# Fitting a helical minibinder to loops of proline, glycine and arginine

How do you grip a surface made largely of loops? Prolines offer small nonpolar rings, glycines offer only backbone, and arginines carry a positive charge at the end of a long, flexible stalk. All three share one site on our target, the bacterial UPF0235 protein FSW04_07975.

Target sequence: MADLRVRLTPRGGRDAIGGWRDGVLQVRVAAPPVDGQANAALCRLLAKVVGVAPSRVTVVRGQGAREKVVRVDGLRAADVHERLPPG

The starting minibinder, with 75 residues and two helices: MSEEELEEKLDAIAFLLEFIVERSEAIVRAFRALRRSSSRRERRALRREIRQARRDIRAALRAIEKLIEQIEEAQ

Every structure and binding verdict here comes from computation rather than experiment. Each step edits the best design so far, called the parent, and is compared with it. Target residues are always labelled as such; all others belong to the binder.

## Step 1: Glu18Pro

Q: Glu18, in helix 1, rests against target Pro10 and forms a salt bridge with target Arg66. Is the binder improved by Glu18Pro?

A: It appears not; predicted binding worsens sharply, and no reliable pose emerges. Proline removes the charge and probably distorts the helix too.

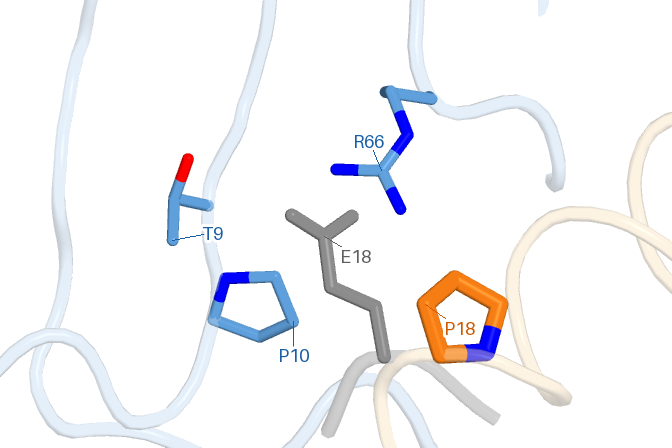
Glu18Pro, with the old side chain in gray, the new one in orange, and target Thr9, Pro10 and Arg66 in blue. Here and below, any dashes link polar atoms that lie close in one sampled model; the text goes by what most predictions agree on, which may be fewer bonds.

## Step 2: Ala12Val and Glu18Val

Q: In helix 1, Ala12 touches target Gly64, while Glu18 meets target Pro10 and Arg66. Would a variant with valine at both positions bind less well than the parent?

A: Yes, it is predicted to bind far less well, with no convincing placement on the target. Valine cannot form a salt bridge and suits helices poorly, so either edit could be responsible.

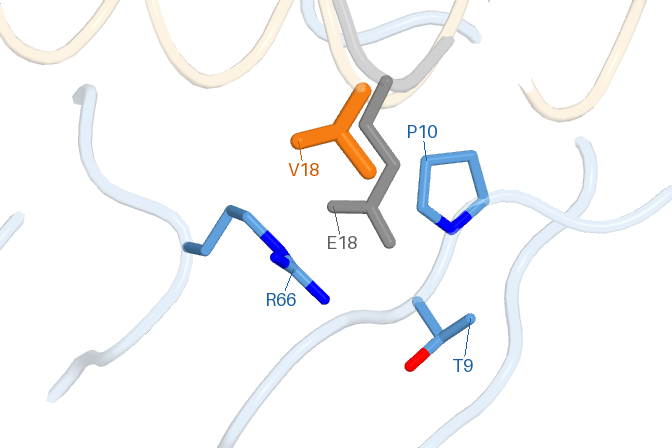
Glu18Val beside target Thr9, Pro10 and Arg66.

## Step 3: Phe15Leu and Leu16Phe

Q: Phe15, in helix 1, nestles among target Leu8, Pro10, Pro33, Ala65 and Arg66, and Leu16 touches target Pro33. If the two swapped side chains, would the binder lose grip?

A: Yes, its modelled grip loosens greatly, leaving no dependable pose. The composition is unchanged, which suggests that the ring's location matters.

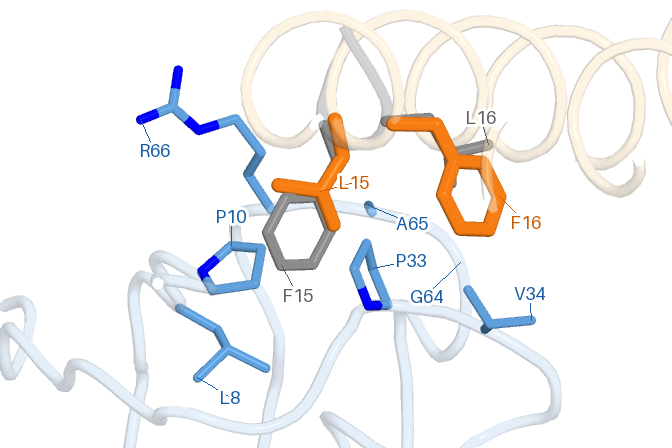
Phe15Leu and Leu16Phe near target Leu8, Pro10, Pro33 and Arg66.

## Step 4: Glu8Asp and Ala12Gln

Q: Glu8, in helix 1, hydrogen-bonds to the backbone of target Gln63 and Gly64, and Ala12 touches that glycine. I need a binder at least as good as the parent. Does Glu8Asp with Ala12Gln clear that bar?

A: Yes, and by a wide predicted margin, so this becomes the parent. Both positions keep their partners, but contacts change elsewhere. Phe19 and Arg23 now meet target Arg11, and Glu22 pairs with target Arg66. Asp11 gives up its salt bridge and hydrogen bond to target Arg66, and Glu4 its bridge to target Arg61. The two edits may together seat the helix more favorably.

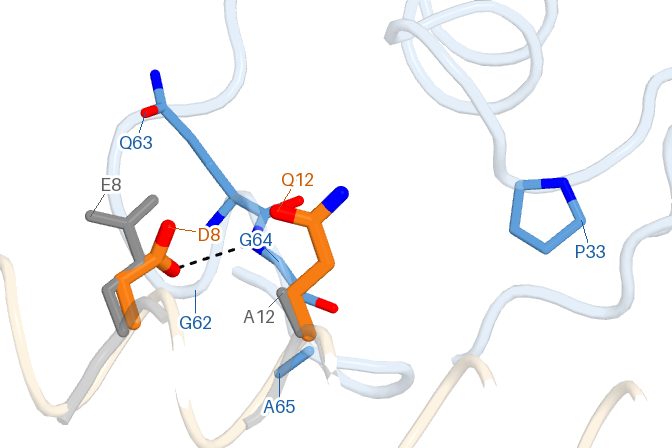
Glu8Asp and Ala12Gln near target Gln63 and Gly64, with the old binder laid onto the new pose.

## Step 5: Glu7Gln

Q: Glu7, in helix 1, has no lasting contact with the target. Is the binder improved by Glu7Gln?

A: It appears so; predicted binding improves, and the edit is carried forward. Gln7 has no steady partner either, so contacts don't explain the gain. Less repulsion from nearby binder acids is one possibility.

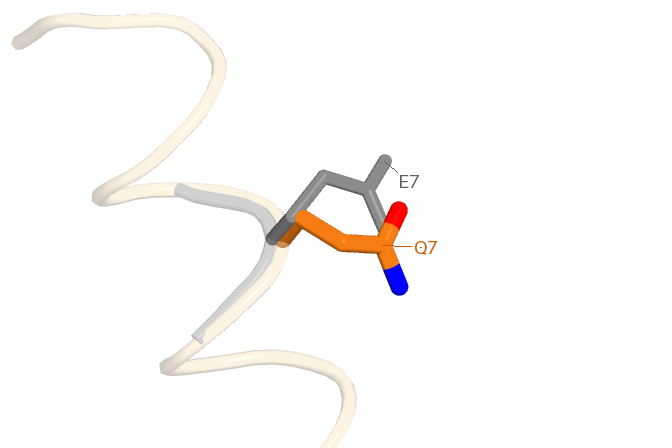
Glu7Gln, with no target residue close enough to draw.

## Step 6: Ala33Glu

Q: Ala33 lies farther along helix 1, off the interface. Would the Ala33Glu variant bind less well than the parent?

A: No, it is expected to bind about as well, and the parent stays. Glu33 also finds no target partner, which probably explains the tolerance.

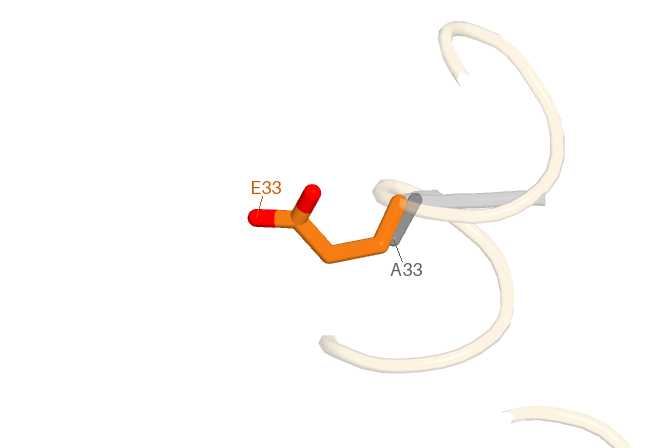
Ala33Glu, with no target residue within drawing range.

## Step 7: Arg23Trp and Asp56Ala

Q: Arg23 in helix 1 and Asp56 in helix 2 both lie against target Arg11, and Asp56 forms a salt bridge with it. Would Arg23Trp with Asp56Ala loosen the binder's grip?

A: Yes, the computed grip is far weaker, and the pose becomes uncertain. The missing acid, the bulky tryptophan or both could be at fault.

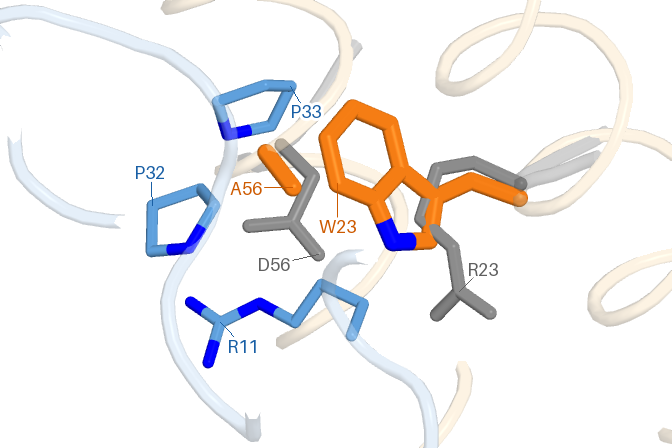
Arg23Trp and Asp56Ala, laid onto the parent's pose, near target Arg11, Pro32 and Pro33.

## Step 8: Phe19Gly, Arg23Leu and Ala60Pro

Q: In helix 1, Phe19 covers target Pro10, Arg11, Pro32 and Pro33, and Arg23 meets that same arginine. Ala60, in helix 2, grazes target Val34. Does a variant with Phe19Gly, Arg23Leu and Ala60Pro at least match the parent?

A: No, it falls far short in the prediction, with no trustworthy pose. It loses a large ring and puts a helix-weakening residue in each helix, so both fold and interface may suffer.

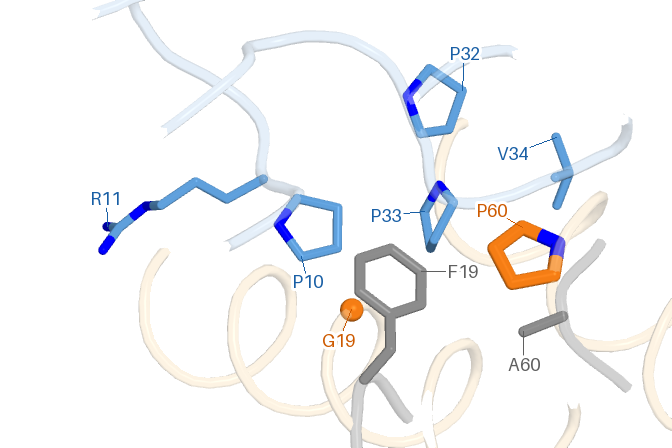
Phe19Gly and Ala60Pro near target Pro10, Arg11, Pro32, Pro33 and Val34.

## Step 9: Glu18Tyr, Asp56Ser and Ala59Met

Q: Glu18 pairs with target Arg66 and Asp56 with target Arg11, while Ala59, in helix 2, brushes target Val34. Is the binder improved by Glu18Tyr, Asp56Ser and Ala59Met?

A: It appears not; computed binding is much worse. Tyr18 touches target Pro10 and hydrogen-bonds to target Arg66, and Met59 reaches target Pro32, but Ser56 has no steady partner. The salt bridges from positions 18 and 56 vanish, as does Glu22's. The added packing seems a poor substitute for charge pairing.

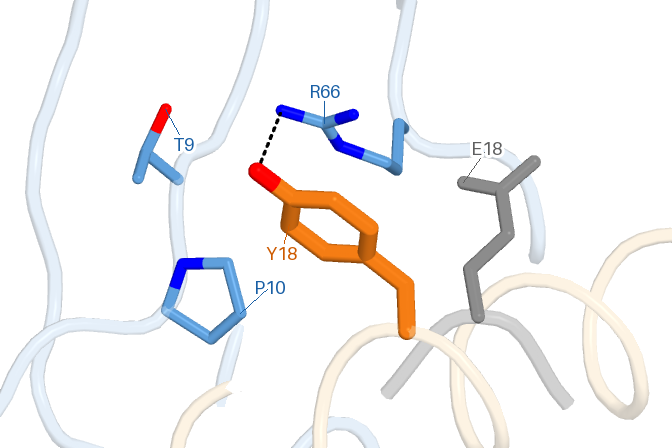
Glu18Tyr beside target Thr9, Pro10 and Arg66.

## Step 10: Gln12Phe, Asp56Glu and Ala59Gly

Q: Gln12 rests on target Gly64, Asp56 pairs with target Arg11, and Ala59 skims target Val34. Would a variant with Gln12Phe, Asp56Glu and Ala59Gly bind less well?

A: Yes, far less well by prediction, and it cannot be placed with confidence. Keeping the charge at 56 is not enough in this combination. The longer acid may fit poorly, the ring may crowd the target's loop, or glycine may weaken helix 2.

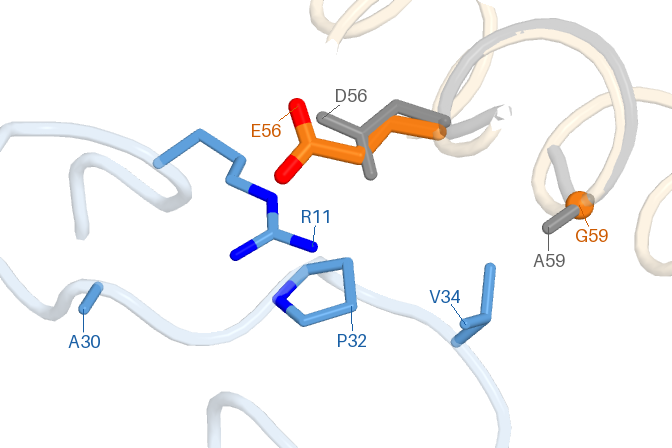
Asp56Glu and Ala59Gly, laid onto the parent's pose, near target Arg11, Pro32 and Val34.

## Step 11: Asp8Glu, Glu22Ser and Ala45Arg

Q: Asp8 holds the backbone of target Gln63 and Gly64, Glu22 in helix 1 pairs with target Arg66, and Ala45 in helix 2 is off the interface. Would the binder lose grip with Asp8Glu, Glu22Ser and Ala45Arg?

A: Yes, its predicted grip loosens markedly. None of the new residues holds a target contact, Asp11 leaves target Ala65, and Phe15 leaves target Pro33. Losing polar anchors on both sides of Phe15 may unseat the helix.

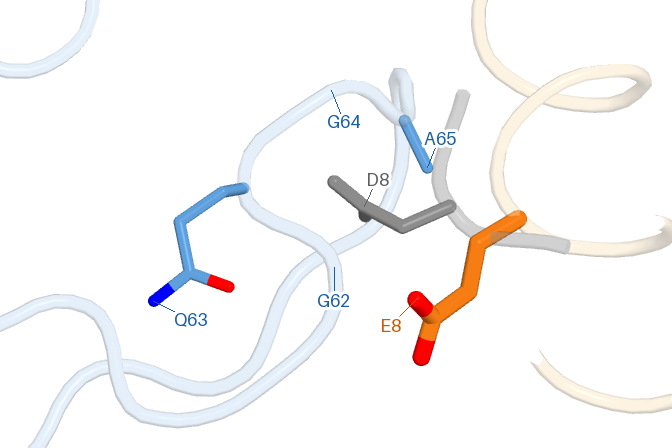
Asp8Glu beside the target loop from Gly62 to Ala65.

## Step 12: Phe15Leu

Q: Phe15 now touches target Pro10, Pro33, Ala65 and Arg66. If the parent sets the bar, does Phe15Leu clear it?

A: No, modelled binding falls far short. Leu15 reaches only target Arg66, while Phe19 loses target Pro10 and Arg23 loses target Arg11. This lone edit shows that being hydrophobic is not enough here: the broad, flat ring probably spans the target's loops in a way leucine cannot.

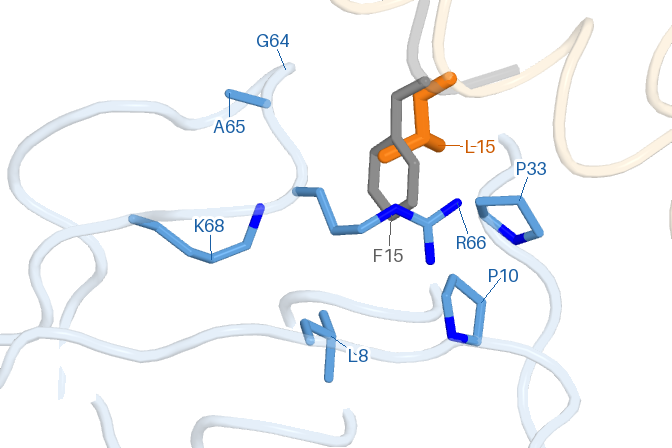
Phe15Leu among target Pro10, Pro33, Ala65 and Arg66.

## Step 13: Asp8Ser, Gln12Leu and Asp56Tyr

Q: Asp8 and Gln12 engage the loop around target Gly64, and Asp56 pairs with target Arg11. Do Asp8Ser, Gln12Leu and Asp56Tyr improve the binder?

A: It appears not; predicted binding drops steeply. The pose shifts, with Ser8 and Leu12 only grazing the loop and Tyr56 lying against target Ala30, Ala31 and Pro32. That new surface apparently cannot repay the lost hydrogen bonds and salt bridge.

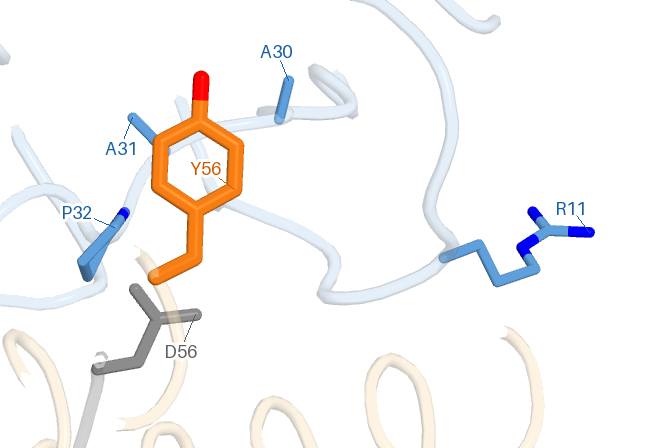
Asp56Tyr near target Arg11, Ala30, Ala31 and Pro32.

## Step 14: Asp8Glu, Asp11Glu and Ala59Glu

Q: Asp8 bonds to the backbone of target Gln63 and Gly64, Asp11 in helix 1 rests on target Ala65, and Ala59 brushes target Val34. Would a variant with glutamate at all three positions bind less well?

A: Yes, it is predicted to bind less well. Glu8 loses the hydrogen bonds, and Glu11 and Glu59 make only glancing contacts. Glutamate at 8 does form those bonds in the starting design, so the shorter acid may matter specifically in the parent's arrangement.

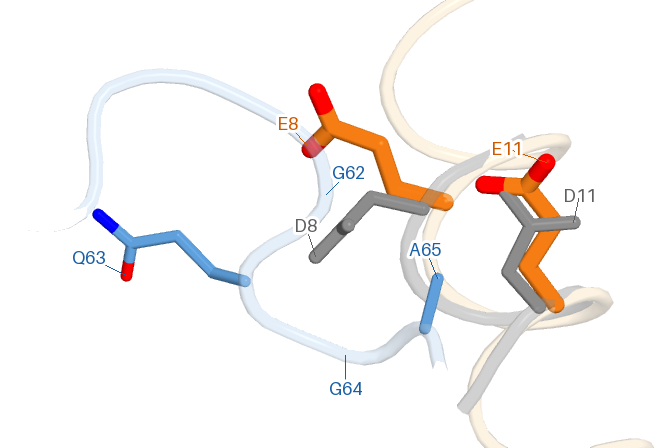
Asp8Glu and Asp11Glu beside target Gln63, Gly64 and Ala65.

## Step 15: Gln52His and Asp56Leu

Q: From helix 2, Gln52 and Asp56 both contact target Arg11. Would Gln52His with Asp56Leu weaken the binder's hold?

A: Yes, its computed hold is much weaker. His52 has no steady partner, and Leu56 meets target Pro32 instead. Phe19 also loses target Arg11, and Asp8 loses its hydrogen bonds to the target backbone. The contacts around this arginine may help position the whole binder.

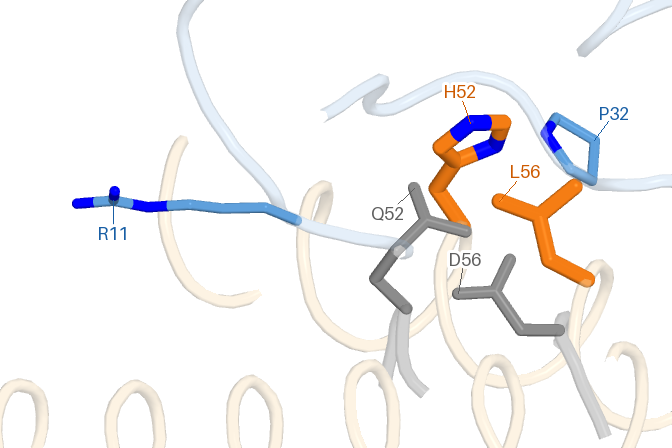
Gln52His and Asp56Leu near target Arg11 and Pro32.

## Step 16: Gln12Met, Phe15Tyr and Leu16Pro

Q: Gln12 touches target Gly64, Phe15 spans target Pro10, Pro33, Ala65 and Arg66, and Leu16 meets target Pro33. Is a variant with Gln12Met, Phe15Tyr and Leu16Pro at least as good as the parent?

A: No, it is expected to fall far short. All three new residues touch the target, with Tyr15 reaching target Leu8 and Thr9, but the pose moves and Asp8 and Asp11 lose their loop contacts. A proline kink is a plausible cause, though the other edits may contribute.

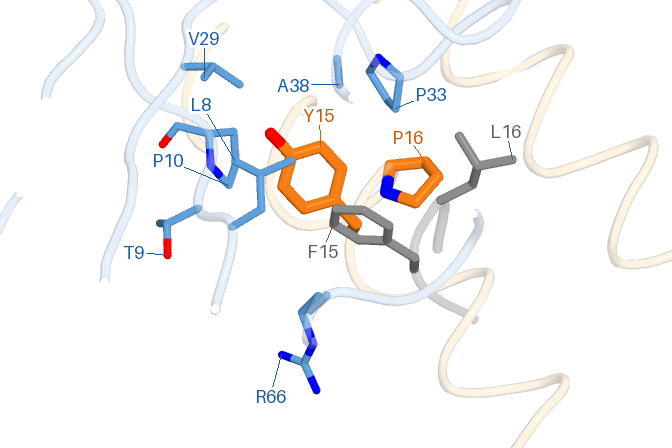
Phe15Tyr and Leu16Pro near target Leu8, Thr9, Pro10, Pro33 and Arg66.

## Step 17: Ala14Lys, Ser24Lys and Glu69Arg

Q: Ala14 and Ser24 in helix 1 and Glu69 in helix 2 make no consistent target contact. Is the binder improved by Ala14Lys, Ser24Lys and Glu69Arg?

A: It appears so; modelled binding improves, and this becomes the parent. The new side chains also lack steady target partners, so contacts offer no explanation. They might stabilize the binder's acid-rich stretches, but no single edit can be credited.

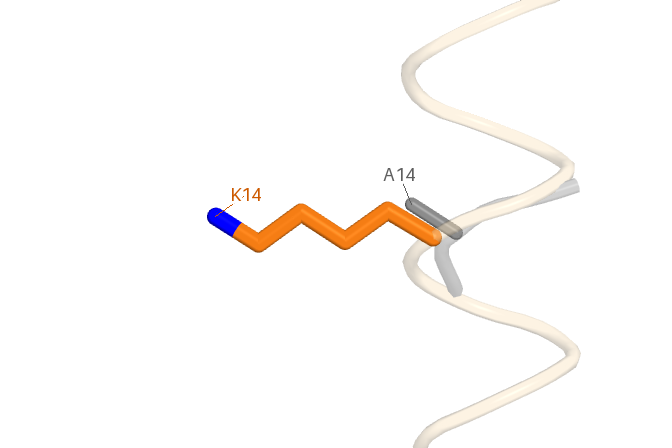
Ala14Lys, with no target residue near enough to show.

## Step 18: Glu18Gln

Q: Glu18 forms a salt bridge with target Arg66. Would the Glu18Gln variant bind less well than the parent?

A: Yes, predicted binding is weaker, so Glu18 stays. Gln18 only grazes target Arg66. Because glutamine is nearly the same size but neutral, the charge is probably what counts.

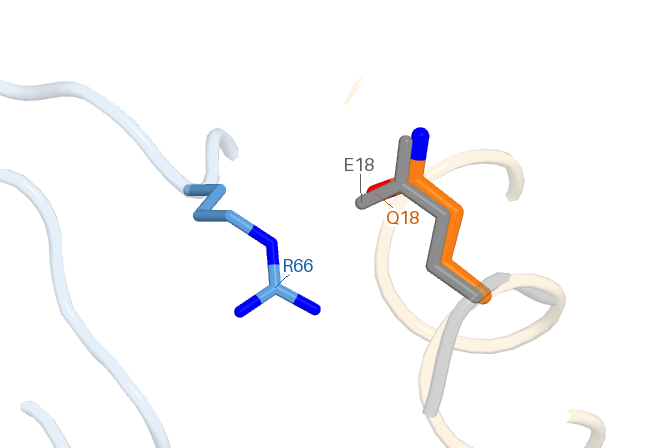
Glu18Gln beside target Arg66.

## What this target wants from a binder

The best design comes from step 17 and carries Glu7Gln, Glu8Asp, Ala12Gln, Ala14Lys, Ser24Lys and Glu69Arg. It is predicted to bind far better than the starting design, with a confidently modelled interface.

Final sequence: MSEEELQDKLDQIKFLLEFIVERKEAIVRAFRALRRSSSRRERRALRREIRQARRDIRAALRAIEKLIRQIEEAQ

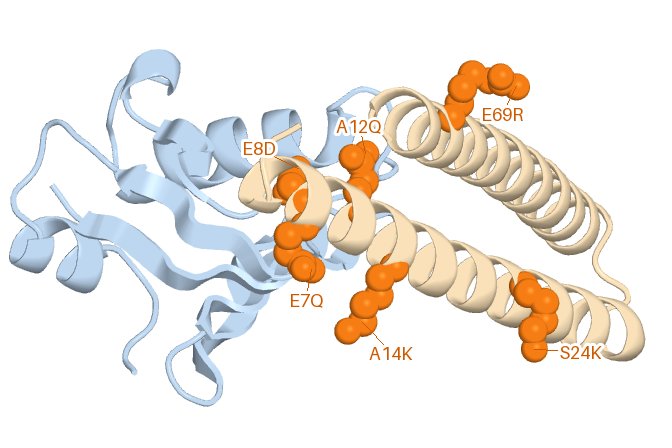
The final complex, with the target in pale blue, the binder in pale orange, and side chains that differ from the start as orange spheres.

The predictions favor a nonpolar center on helix 1, where Phe15 and Phe19, helped by Leu16, cover the target's prolines. The case for a ring is clearest at position 15, where a change to leucine alone is very costly.

Around that center, they favor acids facing the target's arginines. Glu18 and Glu22 pair with target Arg66, while Asp56 pairs with target Arg11, flanked by Arg23 and Gln52. Only Glu18 is tested on its own, although every variant that replaces Asp56 fares far worse. At the loop holding target Gln63 and Gly64, the favored combination is a short hydrogen-bond acceptor, Asp8, with Gln12 alongside. Outside the contact surface, some edits toward positive charge also help, for uncertain reasons.

The predictions argue against trading salt bridges for extra packing, shrinking the central rings, or putting proline or glycine in the helices, though much of that evidence comes from combined edits.